# Fitting a minibinder to Shigella flexneri tRNA-specific adenosine deaminase

How can one small protein satisfy exposed backbone, greasy side chains and charged groups all at once? That is the problem at this site on the CMP/dCMP-type deaminase domain of Shigella flexneri tRNA-specific adenosine deaminase, where a strand edge lies beside a largely nonpolar helix and loops bearing arginines.

Target sequence: FSHEYWMRHALTLAKRAWDEREVPVGAVLVHNNRVIGEGWNRPIGRHDPTAHAEIMALRQGGLVMQNYRLIDATLYVTLEPCVMCAGAMIHSRIGRVVFGARDAKTGAAGSL

Starting binder, 89 residues: SVRLLRQLVGPDRIIFLVENEDGTKELLVIHDDGTNMVIEALQPGGAEALFNRLAASAPDGEVIDADSPTPESLAERIQAAARRIAASR

Predicted complex (target, then binder):
Amino acid sequence: FSHEYWMRHALTLAKRAWDEREVPVGAVLVHNNRVIGEGWNRPIGRHDPTAHAEIMALRQGGLVMQNYRLIDATLYVTLEPCVMCAGAMIHSRIGRVVFGARDAKTGAAGSL
Amino acid sequence: SVRLLRQLVGPDRIIFLVENEDGTKELLVIHDDGTNMVIEALQPGGAEALFNRLAASAPDGEVIDADSPTPESLAERIQAAARRIAASR
């Protein structure tokens, strides 16, 4: 599975955030080619300033792995992480983070 | 907490030498793979020695000694590095 494969999944989660009137960020946490966490941005709807896509995905991954250290896991995020989420990634000892480096104008495929 | 020791600023990537709470050291490599920004955590035996070899073989690289005693400071440095690499395209 390629980075593009998992990033397309993260983009579908970003669409959920968009549909909920949130900043459209999605995240997928992968370990051994399996999804162990998913998240989308919800700070407005959850009344929770920490309810970012990355945080949701990392929390789920910690429960699945029964470990706060997410060794050999890859987090895919559709947008550059904020400082809070970067700090959470550092604490998780995650092996890799992949995020979009280009403008978000190329969102989901198809005519808009 | 995780502490930034030094960084190597190269033309297409930035490498952080960091020290974990248990005294172990690792490299965080930030680069653009053509489509995405990628952050990789590498724990080679002798992370500091590997950093020094990479610095010596990067003629346009700039080594910056850092003292970053907090995870927030490292997180800010990582975000700044990603933005620098994205802007250089």

Every structure and outcome here is computed, and none is measured.

In the starting model, the binder's fourth strand forms backbone hydrogen bonds from Met37, Ile39 and Ala41 to target Phe99, Val97 and Gly95. Its second helix rests against target Glu80, Val83, Ala86, Ile90 and Phe99. Each candidate is made from the running best, initially this design, and compared with it. Residues belong to the binder unless identified as the target's.

## Candidate 1: V2I

Which bin does the prediction put V2I in: stronger binder, weaker binder, or no change?

Result: No change. Valine and the slightly longer isoleucine both rest against target Ile90 from this loop. Elsewhere, gains such as a salt bridge from Glu21 to target Arg93 come with losses. The mutation is not kept.

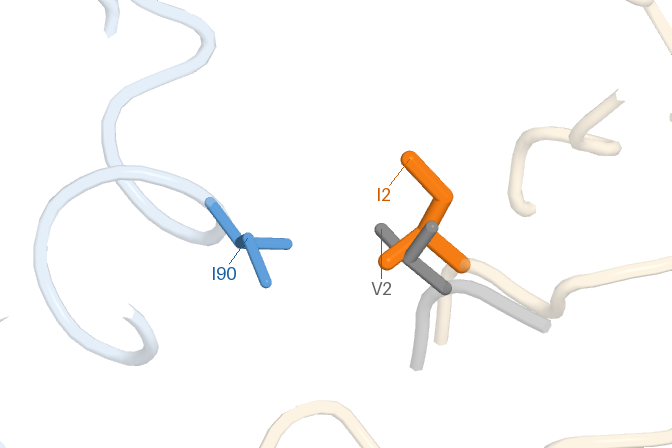
V2I beside target Ile90, with the old side chain gray, the new one orange and the target blue. The close-ups each come from a single predicted structure, whose polar contacts are dashed; the description keeps to bonds found in a majority of the models.

## Candidate 2: A75W

If the A75W variant were made, would it be expected to lose grip on the target?

Result: Yes, its predicted grip loosens greatly. Ala75, in the second helix, sits against target Ala86. With tryptophan, the binder cannot be placed reliably, probably because the rings need more room than the facing helices allow. Ala75 stays.

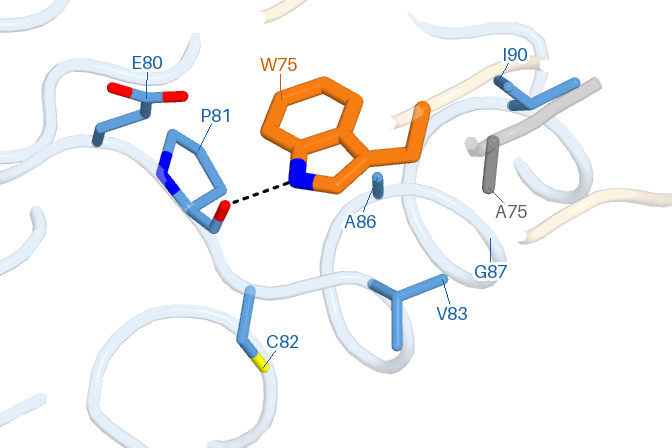
A75W with target residues including Val83, Ala86, Gly87 and Ile90.

## Candidate 3: I78H+Q79Y

How is I78H+Q79Y predicted to fare compared with the running best?

Result: It fares far worse. In the second helix, Ile78 contacts target Ile90 and Gln79 hydrogen-bonds to the backbone of target Pro81. The variant has no trustworthy bound arrangement and is dropped. A polar histidine at a greasy contact or a bulky tyrosine could be responsible.

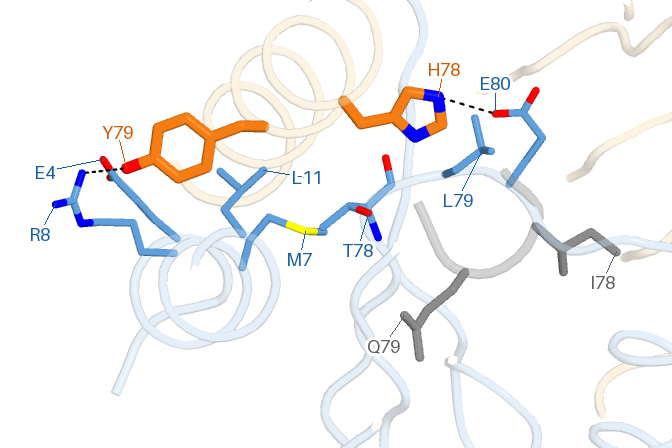
I78H+Q79Y, with the old binder laid onto the new pose, near target residues including Glu4, Met7, Leu11 and Glu80.

## Candidate 4: E72D

How is predicted binding affected by E72D?

Result: It isn't, really. Loop residue Glu72 only grazes target Val83, and the shorter aspartate makes no lasting contact, so there seems to be little to lose. The running best stands.

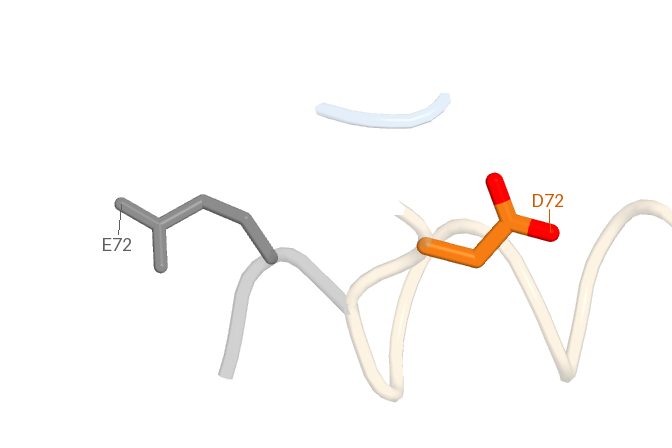
E72D, with the old binder laid onto the new pose and no target residue near enough to draw.

## Candidate 5: A55V+A75R

Does A55V+A75R sort as a stronger predicted binder, a weaker one, or no change?

Result: A much weaker predicted binder. Ala55, in the first helix, has no stable target contact, whereas Ala75 meets target Ala86. The variant yields no dependable complex and is discarded. Crowding by arginine would agree with A75W, although A55V may contribute.

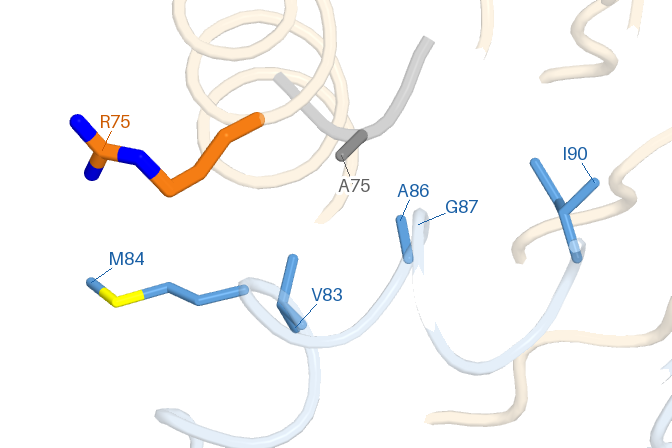
A75R with target Val83, Met84, Ala86, Gly87 and Ile90.

## Candidate 6: R83I

Would the R83I variant be expected to lose grip on the target?

Result: Yes, its predicted grip loosens. Arg83, in the second helix, lies against target Glu80 and forms a salt bridge with it. Isoleucine touches target Ala108 instead, and the hydrogen bond from Gln79 to target Pro81 also disappears. A nonpolar contact apparently cannot replace the charge pair, so Arg83 stays.

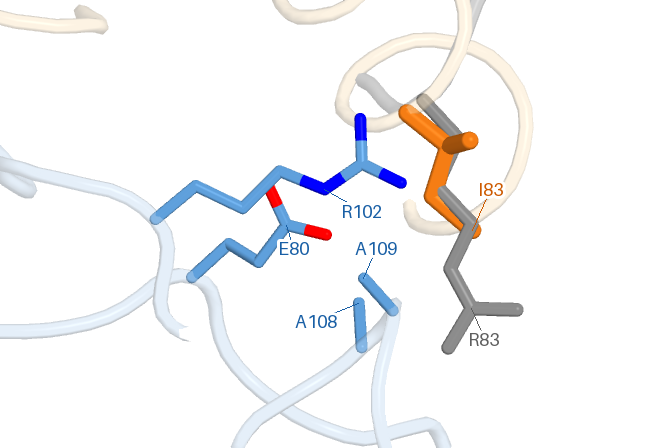
R83I with target Glu80, Arg102, Ala108 and Ala109.

## Candidate 7: N20D

Briefly, how does N20D fare in the prediction compared with the running best?

Result: It fares better. Asn20, on the second strand, only brushes target Arg93. Aspartate is nearly the same size but negatively charged, and forms salt bridges with target Arg69 and Arg93. These seem to outweigh the loss of the bridge between Glu40 and target Arg96. N20D is carried forward.

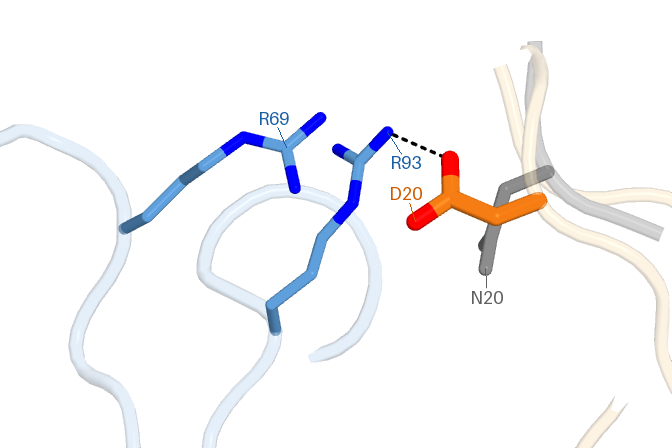
N20D with target Arg69 and Arg93.

## Candidate 8: D20N+N36D

How is computed binding affected by D20N+N36D?

Result: Very negatively. Restoring Asn20 removes its salt bridges to target Arg69 and Arg93, which probably explains part of the drop. At loop position 36, aspartate keeps asparagine's contact with target Val98 and adds target Phe99, while Ile39 loses its packing against target Val97. The share due to N36D is unknown, and neither mutation is kept.

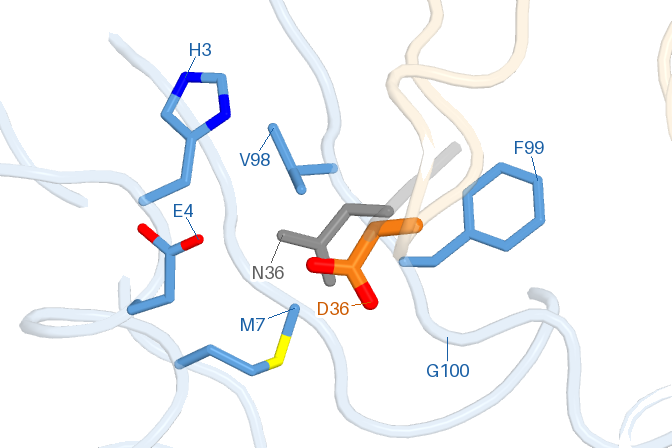
N36D with target residues including Glu4, Val98 and Phe99.

## Candidate 9: L28Y

Where does the prediction place L28Y: stronger binder, weaker binder, or no change?

Result: A slightly stronger predicted binder. Leu28, on the third strand, makes no persistent target contact, while the longer tyrosine just reaches target Ile90. It may extend the nonpolar cover there, though so light a touch is a thin explanation. L28Y joins the running best.

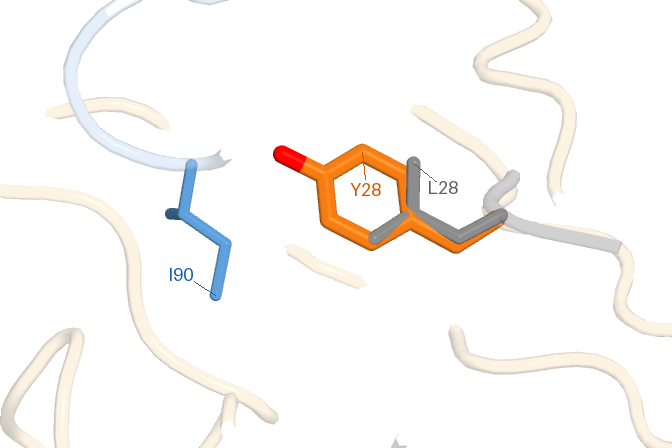
L28Y with target Ile90.

## Candidate 10: T35V

If the T35V variant were made, would its modelled grip loosen?

Result: No, its modelled grip stays about the same. Loop residue Thr35 skims target Glu4 and Arg102. Valine trades the hydroxyl for a methyl, and its backbone hydrogen-bonds to that of target Ala101. Asp32 gains a salt bridge to target Arg102 as Glu21 loses one to target Arg69, perhaps an even exchange. T35V is set aside.

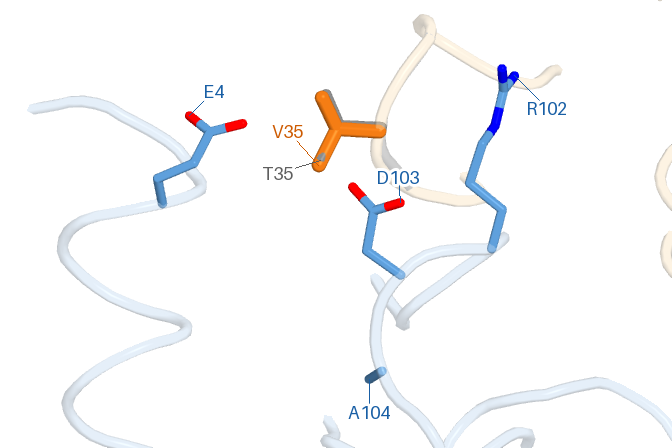
T35V with target Glu4, Arg102, Asp103 and Ala104.

## Candidate 11: N36F

How is N36F expected to fare relative to the running best?

Result: It fares about equally. Asn36 lies against target Val98, but with phenylalanine the binder docks differently and the ring only grazes target Ile94 and Gly95. The tie therefore says little about whether a ring fits the original spot. Asn36 stays.

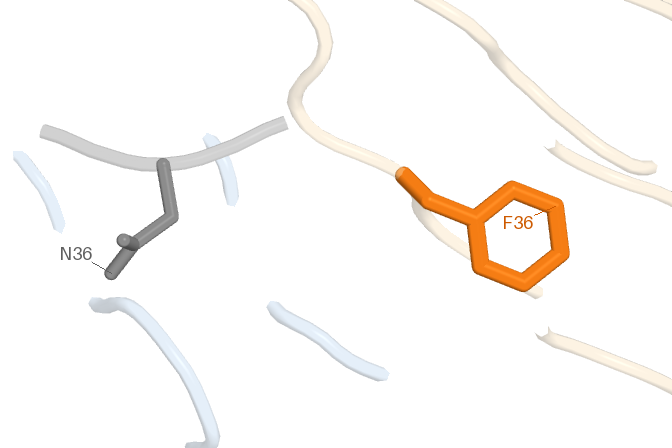
N36F, with the old binder laid onto the new pose and no target residue within drawing range.

## Candidate 12: E40N+L74F

How is predicted binding affected by E40N+L74F?

Result: Hardly at all. Beforehand, strand residue Glu40 rests on target Arg96 and helix residue Leu74 on target Ile90. The variant sits differently: Asn40 hydrogen-bonds to target Arg96 and pairs backbones with target Val97 and Phe99, while Phe74 has no lasting contact. New hydrogen bonds may offset lost packing. Neither mutation is kept.

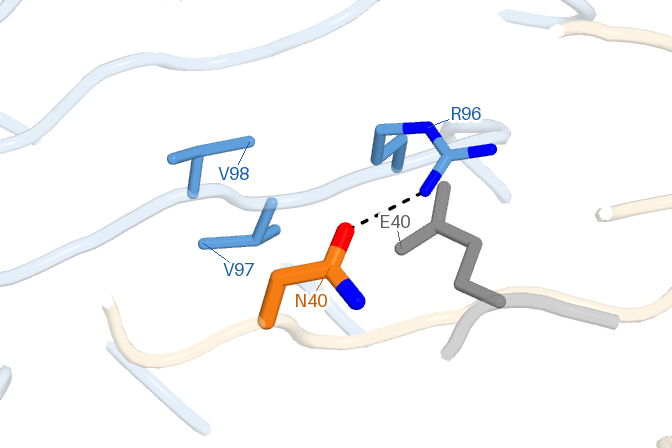
E40N with target Arg96, Val97 and Val98, the old binder laid onto the new pose.

## Candidate 13: T35Q+P71T

Which predicted bin fits T35Q+P71T: stronger binder, weaker binder, or no change?

Result: A stronger predicted binder. Where Thr35 only skims the target, Gln35 makes a backbone-to-backbone hydrogen bond with target Arg102. In another loop, Thr71 gives up proline's contacts with target Ile90 and His91. The new bond is a plausible cause, but this candidate alone cannot divide the credit. Both mutations are carried forward.

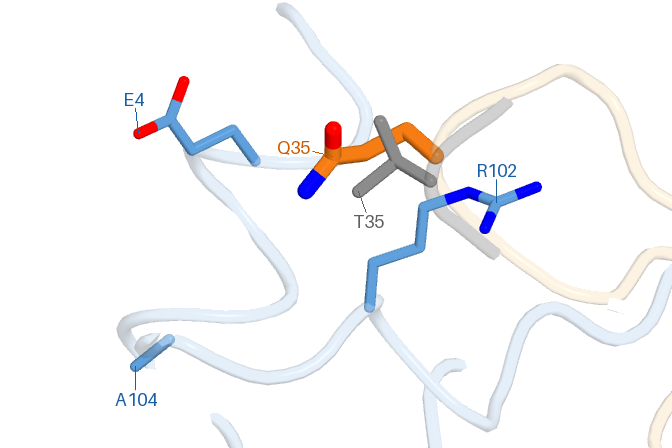
T35Q with target Glu4, Arg102 and Ala104.

## Candidate 14: V2I+E76R

Would V2I+E76R be predicted to lose grip on the target?

Result: No, its predicted grip is about the same. Ile2 keeps valine's contact with target Ile90 and adds target Arg93. Helix position 76 leans on target Val83 with either charge, suggesting that the side chain's hydrocarbon stem does the work. The running best stands.

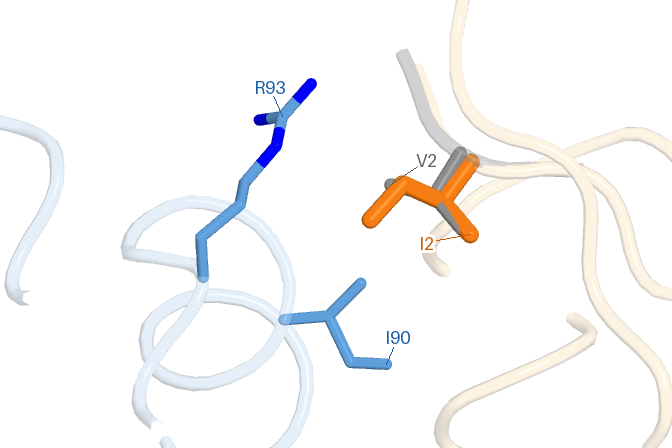
V2I with target Ile90 and Arg93.

## Candidate 15: I78F

Briefly, how is I78F predicted to fare compared with the running best?

Result: It fares far worse. Phenylalanine still contacts target Ile90, as isoleucine does, but Gln35 loses its backbone bond to target Arg102, Ile39 its packing against target Val97, and Glu21 its bridge to target Arg69. The ring may unsettle the wider fit, which would also agree with the histidine in candidate 3. Ile78 stays.

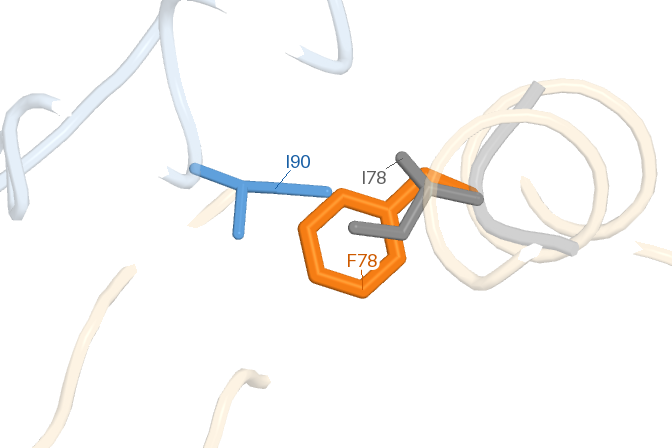
I78F with target Ile90.

## Candidate 16: S1G+Q35T

How is modelled binding affected by S1G+Q35T?

Result: It isn't, to any real degree. The binder's first residue brushes target Arg93 as either serine or glycine. Thr35 touches target Glu4 and moves the backbone bond from target Arg102 to target Ala101, while Asn36 gains a hydrogen bond to target Glu4. These replacements may compensate for the lost bond. The pair is not kept.

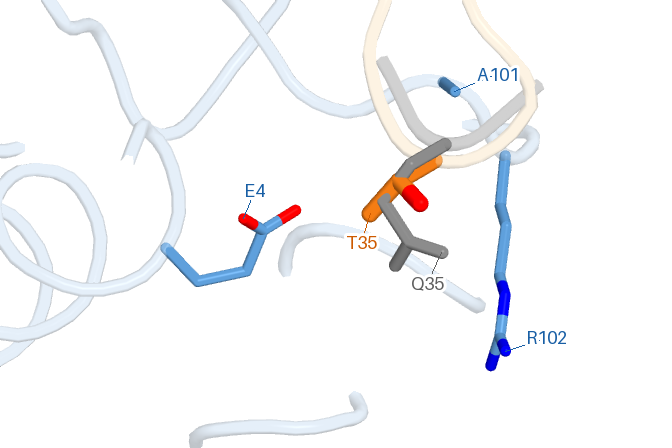
Q35T with target Glu4, Ala101 and Arg102.

## Candidate 17: Q35T

Does Q35T alone sort as a stronger predicted binder, a weaker one, or no change?

Result: A weaker predicted binder. Thr35 loses the backbone bond to target Arg102 and this time forms no substitute, merely grazing target Glu4 and Arg102. This supports a role for Gln35 in candidate 13, and it stays. The contacts at position 1 do not explain why adding S1G changes the outcome.

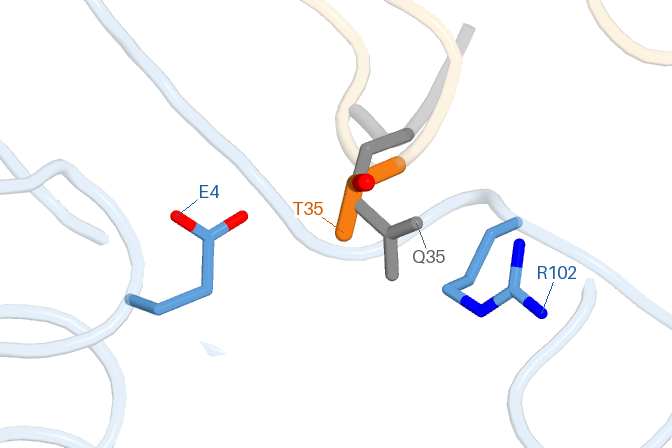
Q35T with target Glu4 and Arg102.

## Candidate 18: Q35D

If the Q35D variant were made, would it be expected to lose grip?

Result: No, its expected grip stays about the same. Aspartate preserves the backbone bond to target Arg102, suggesting that the loop's backbone placement matters more than glutamine's amide. The running best is unchanged.

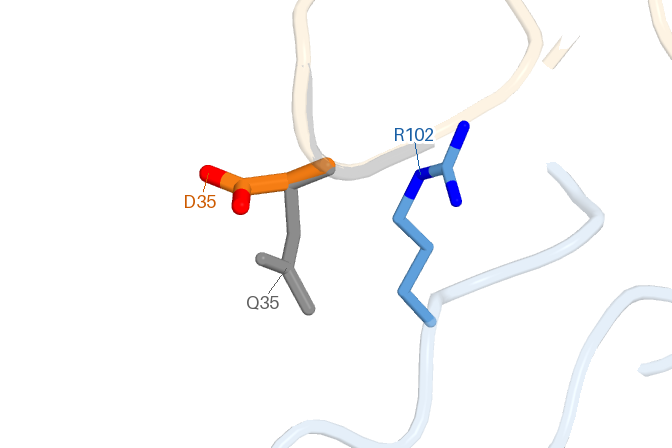
Q35D with target Arg102.

## Candidate 19: V38W

How does V38W fare in the prediction relative to the running best?

Result: It fares far worse. Val38 lies against target Arg96, in the middle of the pairing strand. With tryptophan, no reliable binding position emerges. Its bulk may keep the strands apart, and it lacks valine's strand-favoring branch. Val38 stays.

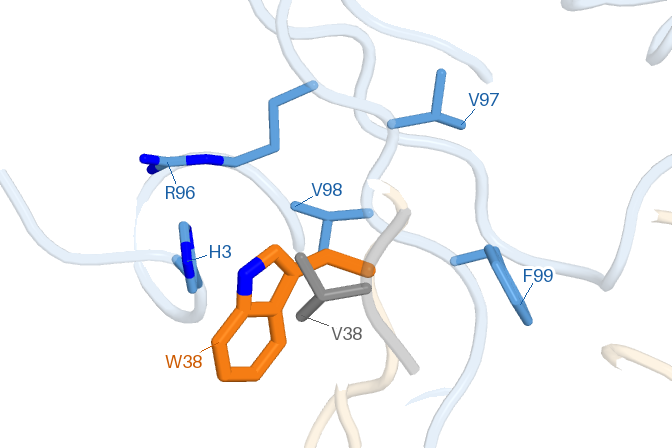
V38W with target His3, Arg96, Val97, Val98 and Phe99.

## The design with N20D+L28Y+T35Q+P71T

Candidate 13 is the overall best. It is predicted to bind far better than the starting design, and its interface is modelled with confidence.

Final sequence: SVRLLRQLVGPDRIIFLVEDEDGTKELYVIHDDGQNMVIEALQPGGAEALFNRLAASAPDGEVIDADSPTTESLAERIQAAARRIAASR

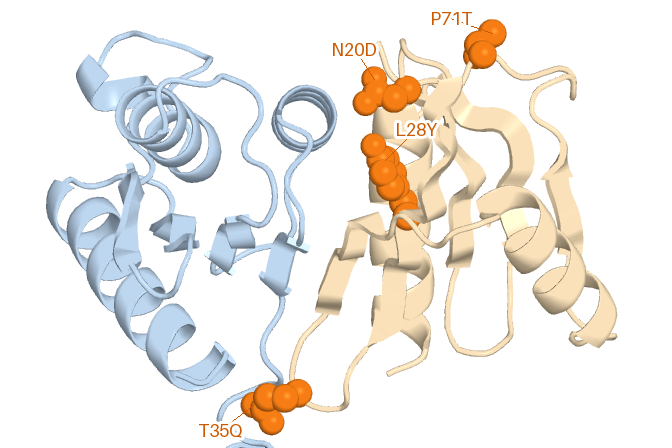
The whole final complex, target pale blue and binder pale orange, with the side chains changed by N20D+L28Y+T35Q+P71T as orange spheres.

## What this target wants from a binder

The predictions favor a strand that pairs with target Gly95, Val97 and Phe99 through binder positions 37 to 41, with a compact valine at 38. Alongside it they favor a closely fitted helix: small Ala75 against target Ala86, aliphatic Ile78 against target Ile90, and positive Arg83 opposite target Glu80.

Around this core, they favor aspartate at 20 to meet target Arg69 and Arg93, and glutamine or aspartate at 35, both of which allow a backbone bond to target Arg102. Tyrosine at 28 adds a slight predicted benefit, while Thr71 is never tested alone. Positions 2, 72 and 76 tolerate the mutations tried.

The changes to avoid, according to the predictions, are large aromatic rings at 38, 75 and 78, and removal of the charges at 20 and 83.